The target is a bacterial helix-hairpin-helix domain-containing protein.

Target sequence: MKWAWAWVLGCVLMGSGRSDAASSRTQYVGVVNLNEASAAELDLLPGVGEKAAQRILEHRKKRPFGRVEELVRVKGFGKKKFLKLRAHLALSGPTTLKQEKVPAPQPPGREGNVTNP

Starting nanobody, numbered sequentially along the chain: QVQLQESGGGLVQAGGSLRLSCAASGGTFSSNDMAWFRQAPGKAREFAAGIDPDGDTTDYEDSVKGRFTISRDNAKNTMYLQMNSLKPEDTAVYYCAAGIFIFDEDGNLISIADYWGKGTQVTVSS

In silico complex, binder last:
């Protein structure tokens, strides 16, 4: 299904540190305001470079985004790219998007040995 | 505002053919996905066929694949549905829709049409 990754931050934790040394991945946290974000802020989106960010700016000058799905009308943004980005798109509020390294998610089924806060 | 007007519905015998048209006015036709939805008596409105702005990508519900063909003519601001080998189960009100139609990885439609026509009745007699 989709987007169960919200749990990742709760597991970073406990000062033990060592259990997560084997892998990390870059994760995107937060959102970008399509109507107000700068080109630099838009460039932070995965798979969005300088040219794609400029196309967003050009599009919104003519007509502000009314829905995040309207991103697919911007040249270079297809439906598949939109699906990858949609959790990080907003139309209101401040742009908060950041790239963070996080540990790999903990394996499921370890409830007997896991101490959660 | 985009206005959508369907035509071409009617009564036809099973095995026959109909061609539906959807004329758009009052907006930019060529930038929208276009789709046909249908609503059979007592059922929810469901996606039948869709086509992207360039006409290069089409999608069909499984029950109509191979029998229905969606197309568009952006110079005339018109979308078409050629319906062949019609069955009584195809009896429905057919709605033209315009907007952005995005299906997730599970096949669920996750966006809503921006514009709807009033619908045209198709009745297939046995």
């Amino acid at each position: 299904m989709k987007w169960a990754w919200a749990w990742v931050l709760g597991c970073v934790l406990m000062g033990s540190g060592r259990s997560d040394a084997a892998s990390s991945r870059t994760q995107y946290v937060g959102v970008v305001n399509l109507n107000e974000a700068s080109a630099a802020e838009l460039d932070l989106l995965p798979g969005v470079g300088e040219k794609a960010a400029q196309r967003i700016l050009e599009h919104r000058k003519k007509r502000p985004f009314g829905r995040v799905e309207e991103l697919v009308r911007v040249k270079g943004f297809g439906k598949k790219k939109f699906l990858k980005l949609r959790a990080h798109l907003a139309l209101s509020g401040p742009t908060t998007l950041k790239q963070e390294k996080v540990p790999a998610p903990q394996p499921p089924g370890r409830e007997g040995n896991v101490t959660n806060p | 505002q985009v206005q959508l007007q369907e035509s071409g519905g009617g009564l036809v015998q099973a095995g026959g053919s109909l061609r539906l048209s959807c004329a758009a006015s009052g907006g930019t036709f060529s930038s929208n996905d276009m789709a046909w939805f249908r609503q059979a008596p007592g059922k929810a409105r469901e996606f039948a066929a869709g086509i992207d702005p360039d006409g290069d990508t089409t999608d069909y519900e499984d029950s109509v694949k191979g029998r229905f063909t969606i197309s568009r003519d952006n110079a005339k601001n018109t979308m078409y549905l050629q319906m062949n080998s019609l069955k009584p189960e195809d009896t429905a009100v057919y709605y033209c829709a315009a907007g952005i139609f995005i299906f997730d990885e599970d096949g669920n439609l996750i966006s809503i049409a921006d514009y709807w026509g009033k619908g045209t009745q198709v009745t297939v007699s046995s």

All structures and binding outcomes here come from computed models of the complex, not from measurements.

## Mutant 1: position 99

With serine in place of Gly99, the binder may well bind far less avidly than the starting design, our initial template. Gly99 only grazes target Arg73, and the mutant cannot be docked reliably. Perhaps the CDR3 loop needs glycine's small size or backbone freedom here.

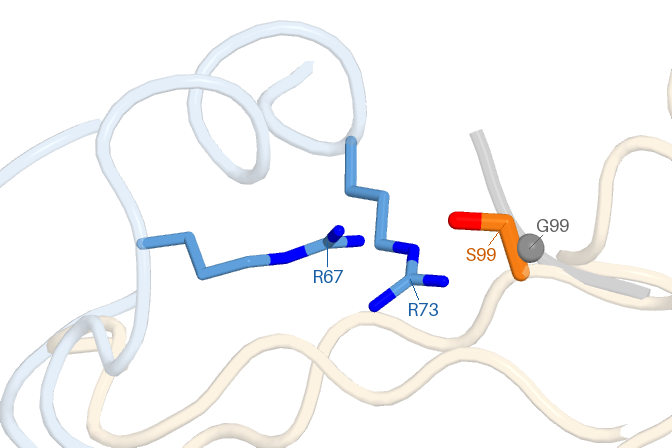
Serine (orange) in place of Gly99 (gray), overlaid on the template's pose, with target Arg67 and Arg73 (blue). These views use one predicted model apiece and draw its polar contacts as dashes; the description keeps to bonds found in a majority of the models.

## Mutant 2: positions 102, 103, 106 and 110

Relative to the template, tyrosine in place of both Ile102 and Phe103, leucine in place of Asp106 and phenylalanine in place of Ile110 are predicted to strongly disfavor complex formation. Ile102 lies against target Glu69, Lys79, Phe82 and Leu83, and Ile110 against target Arg86, while the other two make little contact. No credible complex emerges, possibly because aromatic rings crowd the isoleucines' sites.

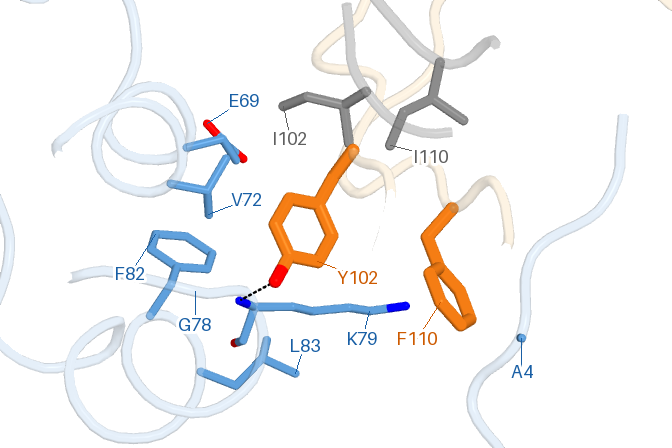
Tyrosine in place of Ile102 and phenylalanine in place of Ile110, with target residues including Lys79, Phe82 and Leu83.

## Mutant 3: position 111

The predicted outcome for aspartate in place of Ser111 is a large loss of binding. Ser111 brushes target Glu69, so repulsion between two carboxylates may explain why the mutant finds no settled position.

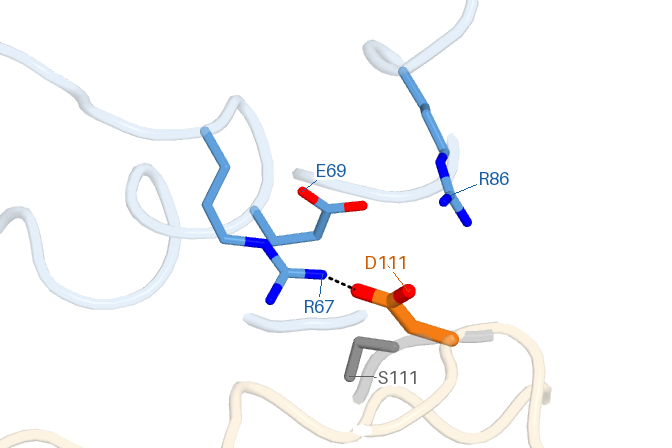
Aspartate in place of Ser111, with target Arg67, Glu69 and Arg86.

## Mutant 4: positions 100 and 110

Alanine in place of Ile100, with leucine in place of Ile110, is computed to be highly unfavorable for binding. Ile100 nestles among target Glu69, Glu70, Val72 and Arg73, a surface alanine is probably too short to cover. The docking becomes uncertain, though reshaping the contact with target Arg86 could also contribute.

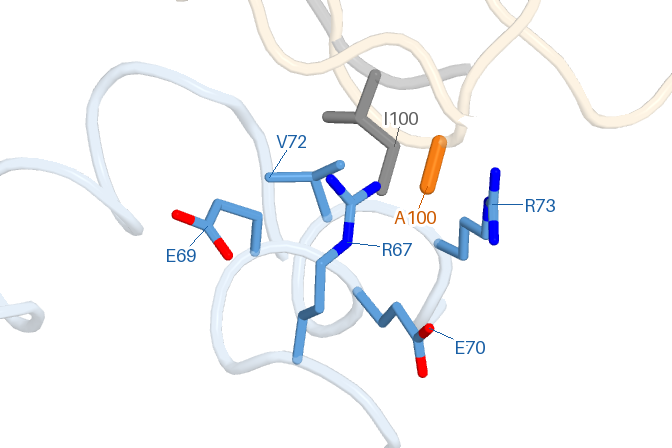
Alanine in place of Ile100, overlaid on the template's pose, with target Arg67, Glu69, Glu70, Val72 and Arg73.

## Mutant 5: positions 110 and 112

With threonine in place of Ile110 and leucine in place of Ile112, predicted binding deteriorates sharply, and no dependable pose remains. Ile112 hydrogen-bonds to target Arg67 through the backbone, which leucine could also do. Suspicion therefore falls on the loss of nonpolar surface against target Arg86, though neither mutation is tested alone.

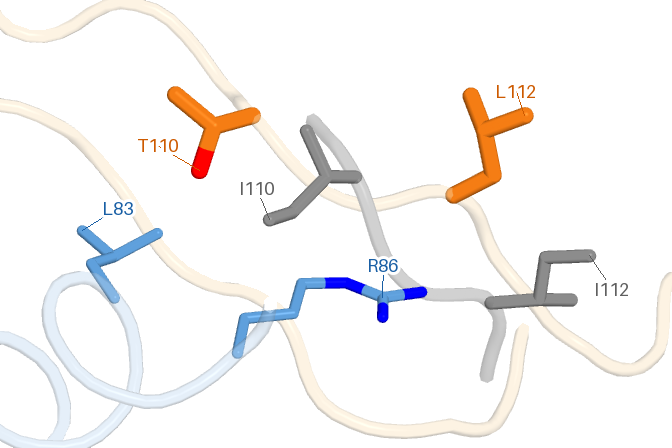
Threonine in place of Ile110 and leucine in place of Ile112, with target Leu83 and Arg86.

## Mutant 6: positions 106, 111, 112 and 114

The predicted effect of arginine in place of Asp106, threonine in place of Ser111, serine in place of Ile112 and phenylalanine in place of Asp114 is an improvement in binding. Thr111 presses against target Glu69, which serine only brushes. Ser112 keeps the backbone bond to target Arg67 and adds another hydrogen bond to it. Phe114 trades salt bridges with target Arg67 and Arg73 for packing against target Arg67, Glu69 and Glu70. Arg106 makes no lasting contact, and Ile102 loses touch with target Glu69.

Charged side chains have hydrocarbon stems, and covering them may be what helps, though no single mutation can take the credit. This mutant becomes the template.

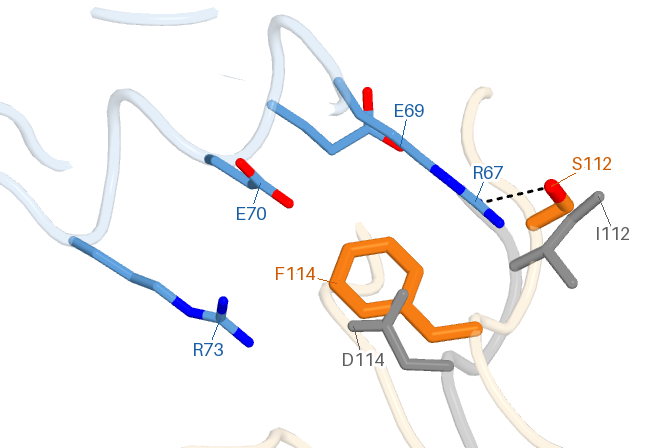
Phenylalanine in place of Asp114 and serine in place of Ile112, with target Arg67, Glu69, Glu70 and Arg73.

## Mutant 7: position 103

With leucine in place of Phe103, the binder is expected to bind much less avidly than the new template. Either residue only skims target Leu83, yet the binder shifts on the target. The contacts do not explain this loss.

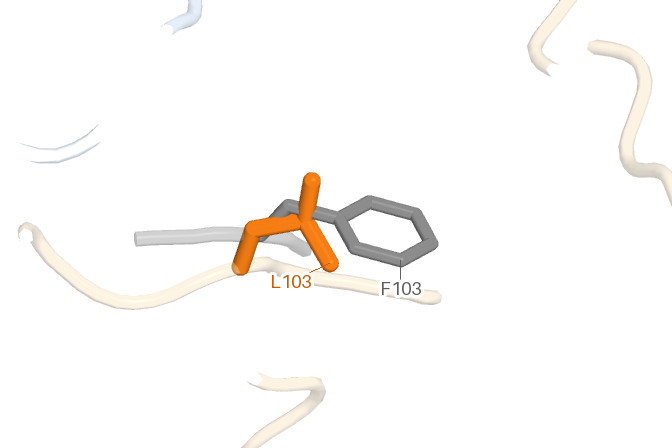
Leucine in place of Phe103, with the template overlaid on the mutant's pose.

## Mutant 8: position 101

In the models, tyrosine in place of Phe101 seems to strongly disfavor complex formation. Phe101 makes a backbone hydrogen bond to target Lys79, which leaves unexplained why one added hydroxyl prevents convincing docking.

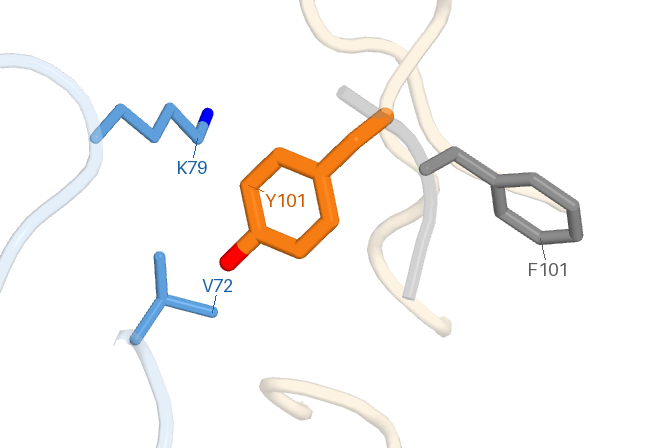
Tyrosine in place of Phe101, with target Val72 and Lys79.

## Mutant 9: positions 31, 102, 112 and 114

The predicted outcome for isoleucine in place of Ser31, valine in place of Ile102 and aspartate in place of both Ser112 and Phe114 is a wash. Ile31, like serine, hardly reaches target Arg73, and Val102 preserves the packing against target Lys79, Phe82 and Leu83. Both aspartates form salt bridges with target Arg67, perhaps offsetting the lost phenylalanine packing. The template stays.

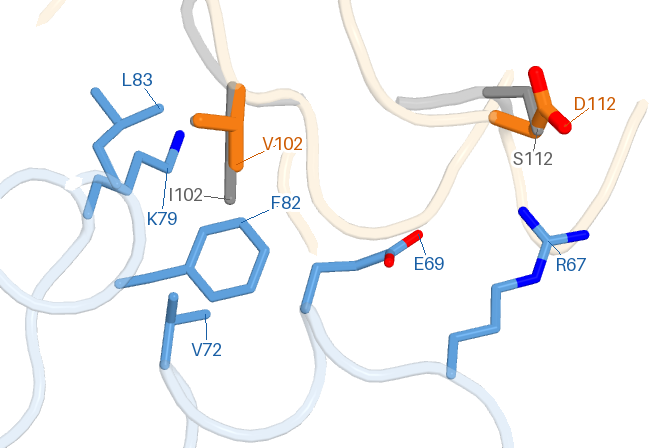
Valine in place of Ile102 and aspartate in place of Ser112, with target residues including Arg67, Lys79, Phe82 and Leu83.

## Mutant 10: positions 100 and 111

Aspartate in place of Ile100, with arginine in place of Thr111, is predicted to be very unfavorable for binding. Both original residues rest against target Glu69, and the mutant has no trustworthy pose. A carboxylate beside target Glu69 and Glu70 is a likely cause, although arginine's bulk may matter too.

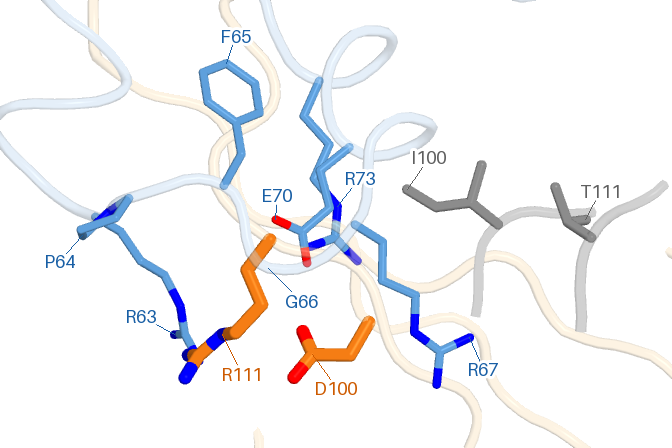
Aspartate in place of Ile100 and arginine in place of Thr111, overlaid on the template's pose, with target residues including Arg67, Glu70 and Arg73.

## Mutant 11: positions 100, 101, 102 and 113

With leucine in place of both Ile100 and Phe101, phenylalanine in place of Ile102 and proline in place of Ala113, modelled binding deteriorates greatly. Both main packing side chains change shape, while proline restricts the backbone near target Arg67. Any of the mutations could account for the uncertain docking.

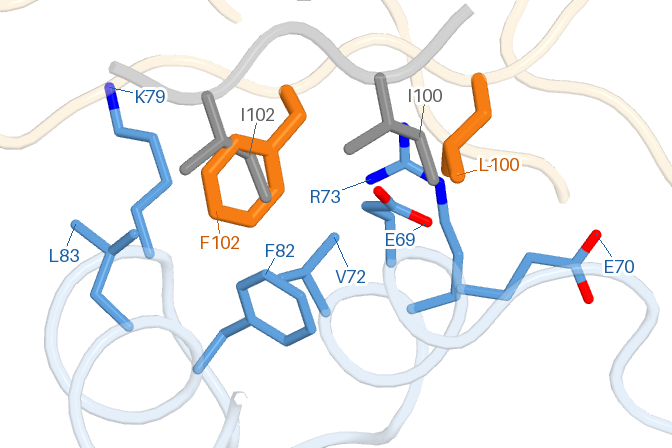
Phenylalanine in place of Ile102 and leucine in place of Ile100, with target residues including Val72, Phe82 and Leu83.

## Mutant 12: position 33

The computed effect of threonine in place of Asp33 is a large reduction in binding. This CDR1 aspartate forms a salt bridge with target Lys79, which neutral threonine cannot replace. The mutant has no clear placement, suggesting that the charge pair anchors the binder.

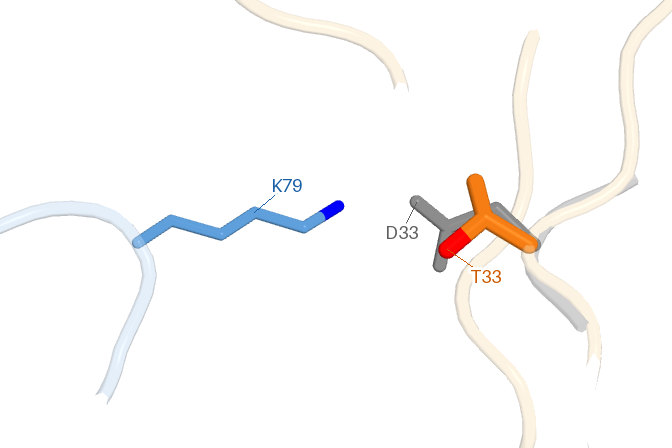
Threonine in place of Asp33, overlaid on the template's pose, with target Lys79.

## Mutant 13: position 100

With alanine in place of Ile100, the binder is predicted to bind far less avidly. Isolated from its partner in mutant 4, this mutation is enough to unsettle the docking, probably by removing the packing across target Glu69, Glu70, Val72 and Arg73.

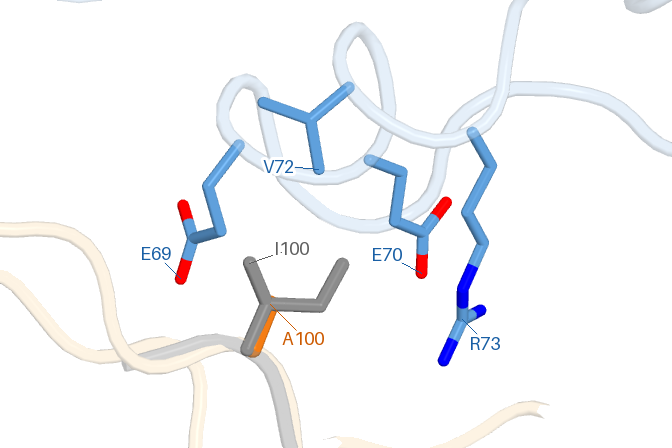
Alanine in place of Ile100, overlaid on the template's pose, with target Glu69, Glu70, Val72 and Arg73.

## Mutant 14: position 112

Relative to the template, arginine in place of Ser112 is predicted to favor complex formation. The backbone bond to target Arg67 persists, serine's additional hydrogen bond disappears, and a positive charge arrives near another. These contacts do not account for the gain, but Arg112 joins the template.

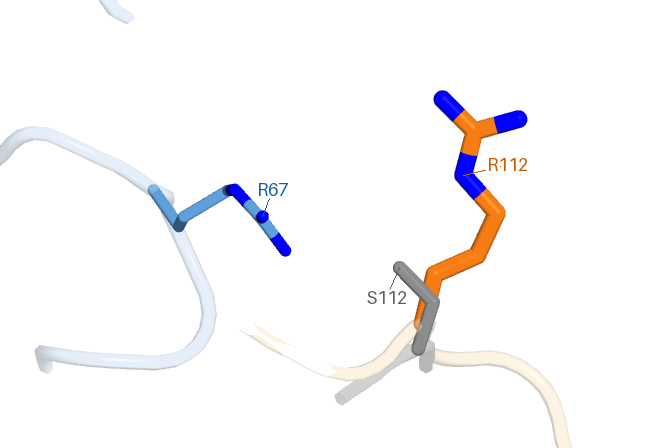
Arginine in place of Ser112, with target Arg67.

## Mutant 15: positions 31 and 59

The modelled outcome for isoleucine in place of Ser31 and histidine in place of Asp59 is a gain in binding. Ile31 now lies against target Arg73, which serine scarcely touches, while position 59 in CDR2 has no stable contact before or after. The added packing is a plausible cause, but Ile31 does not achieve it in mutant 9, and His59 could act indirectly. Both mutations enter the template.

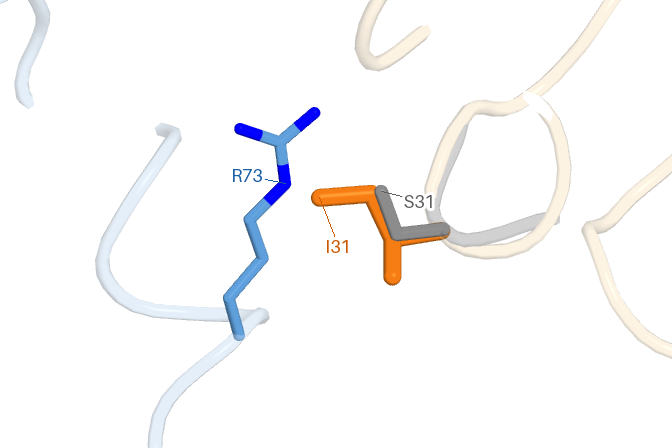
Isoleucine in place of Ser31, with target Arg73 and the template overlaid on the mutant's pose.

## Mutant 16: positions 31, 33, 100 and 102

Glutamine in place of Ile31, tryptophan in place of Asp33, asparagine in place of Ile100 and leucine in place of Ile102 are together predicted to be highly unfavorable for binding. Two packing residues turn polar, another changes shape, and target Lys79 loses its acidic partner. No reliable complex results, and mutant 12 suggests that losing the salt bridge could suffice.

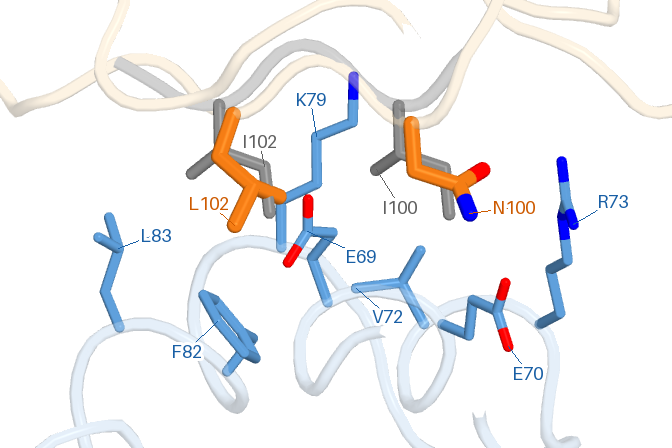
Asparagine in place of Ile100 and leucine in place of Ile102, overlaid on the template's pose, with target residues including Val72, Arg73 and Phe82.

## Mutant 17: position 105

With valine in place of Glu105, predicted binding remains comparable. Neither side chain touches the target consistently, which probably explains the tolerance. The template keeps Glu105.

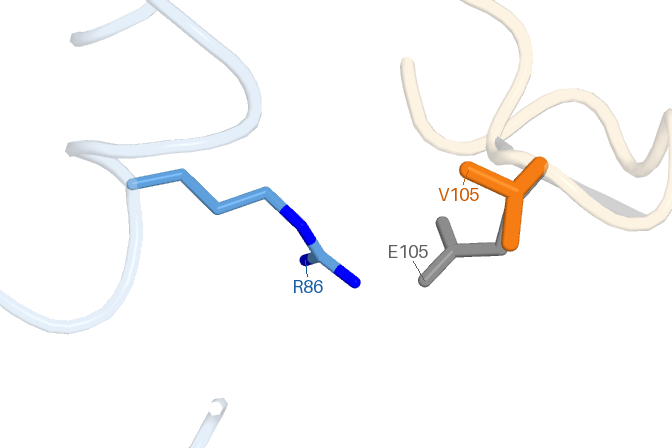
Valine in place of Glu105, with target Arg86.

## What the target wants

The best design is mutant 15, predicted to bind far better than the start, with a confidently modelled interface. It carries the new residues Ile31, His59, Arg106, Thr111, Arg112 and Phe114.

Final sequence: QVQLQESGGGLVQAGGSLRLSCAASGGTFSINDMAWFRQAPGKAREFAAGIDPDGDTTHYEDSVKGRFTISRDNAKNTMYLQMNSLKPEDTAVYYCAAGIFIFDERGNLITRAFYWGKGTQVTVSS

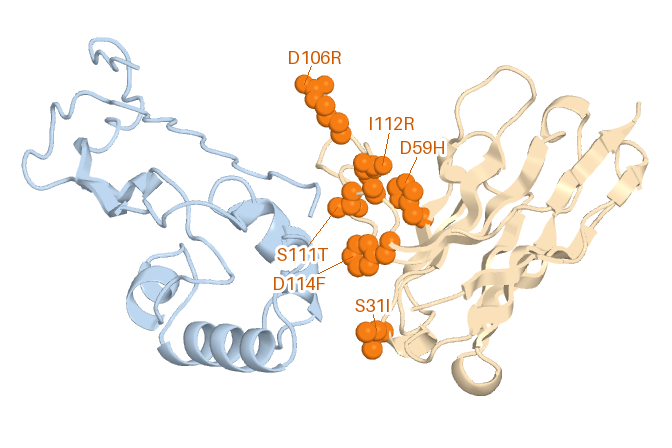
The final complex, with the target pale blue, the binder pale orange and side chains that differ from the start as orange spheres.

The predictions favor a binder that lays nonpolar side chains across this largely charged, mostly helical surface. In CDR3, they favor isoleucine at 100 against target Glu69, Glu70, Val72 and Arg73, isoleucine or perhaps valine at 102 against target Lys79, Phe82 and Leu83, and isoleucine at 110 against target Arg86. Binder Ile31, Thr111 and Phe114 extend this packing, although their support comes only from combined mutations.

The favored polar contacts are a salt bridge from Asp33 to target Lys79, a hydrogen bond from Asn32 to target Arg73, and backbone bonds from Phe101 to target Lys79 and from Arg112 and Ala113 to target Arg67. Position 112 accepts varied side chains, with arginine preferred to serine.

The models argue against shrinking Ile100, neutralizing Asp33, placing an acid at 111 and, less certainly, putting aromatic rings at 102 or 110. They also favor keeping binder Gly99, Phe101 and Phe103, where even modest changes cost far more predicted binding than the contacts would suggest.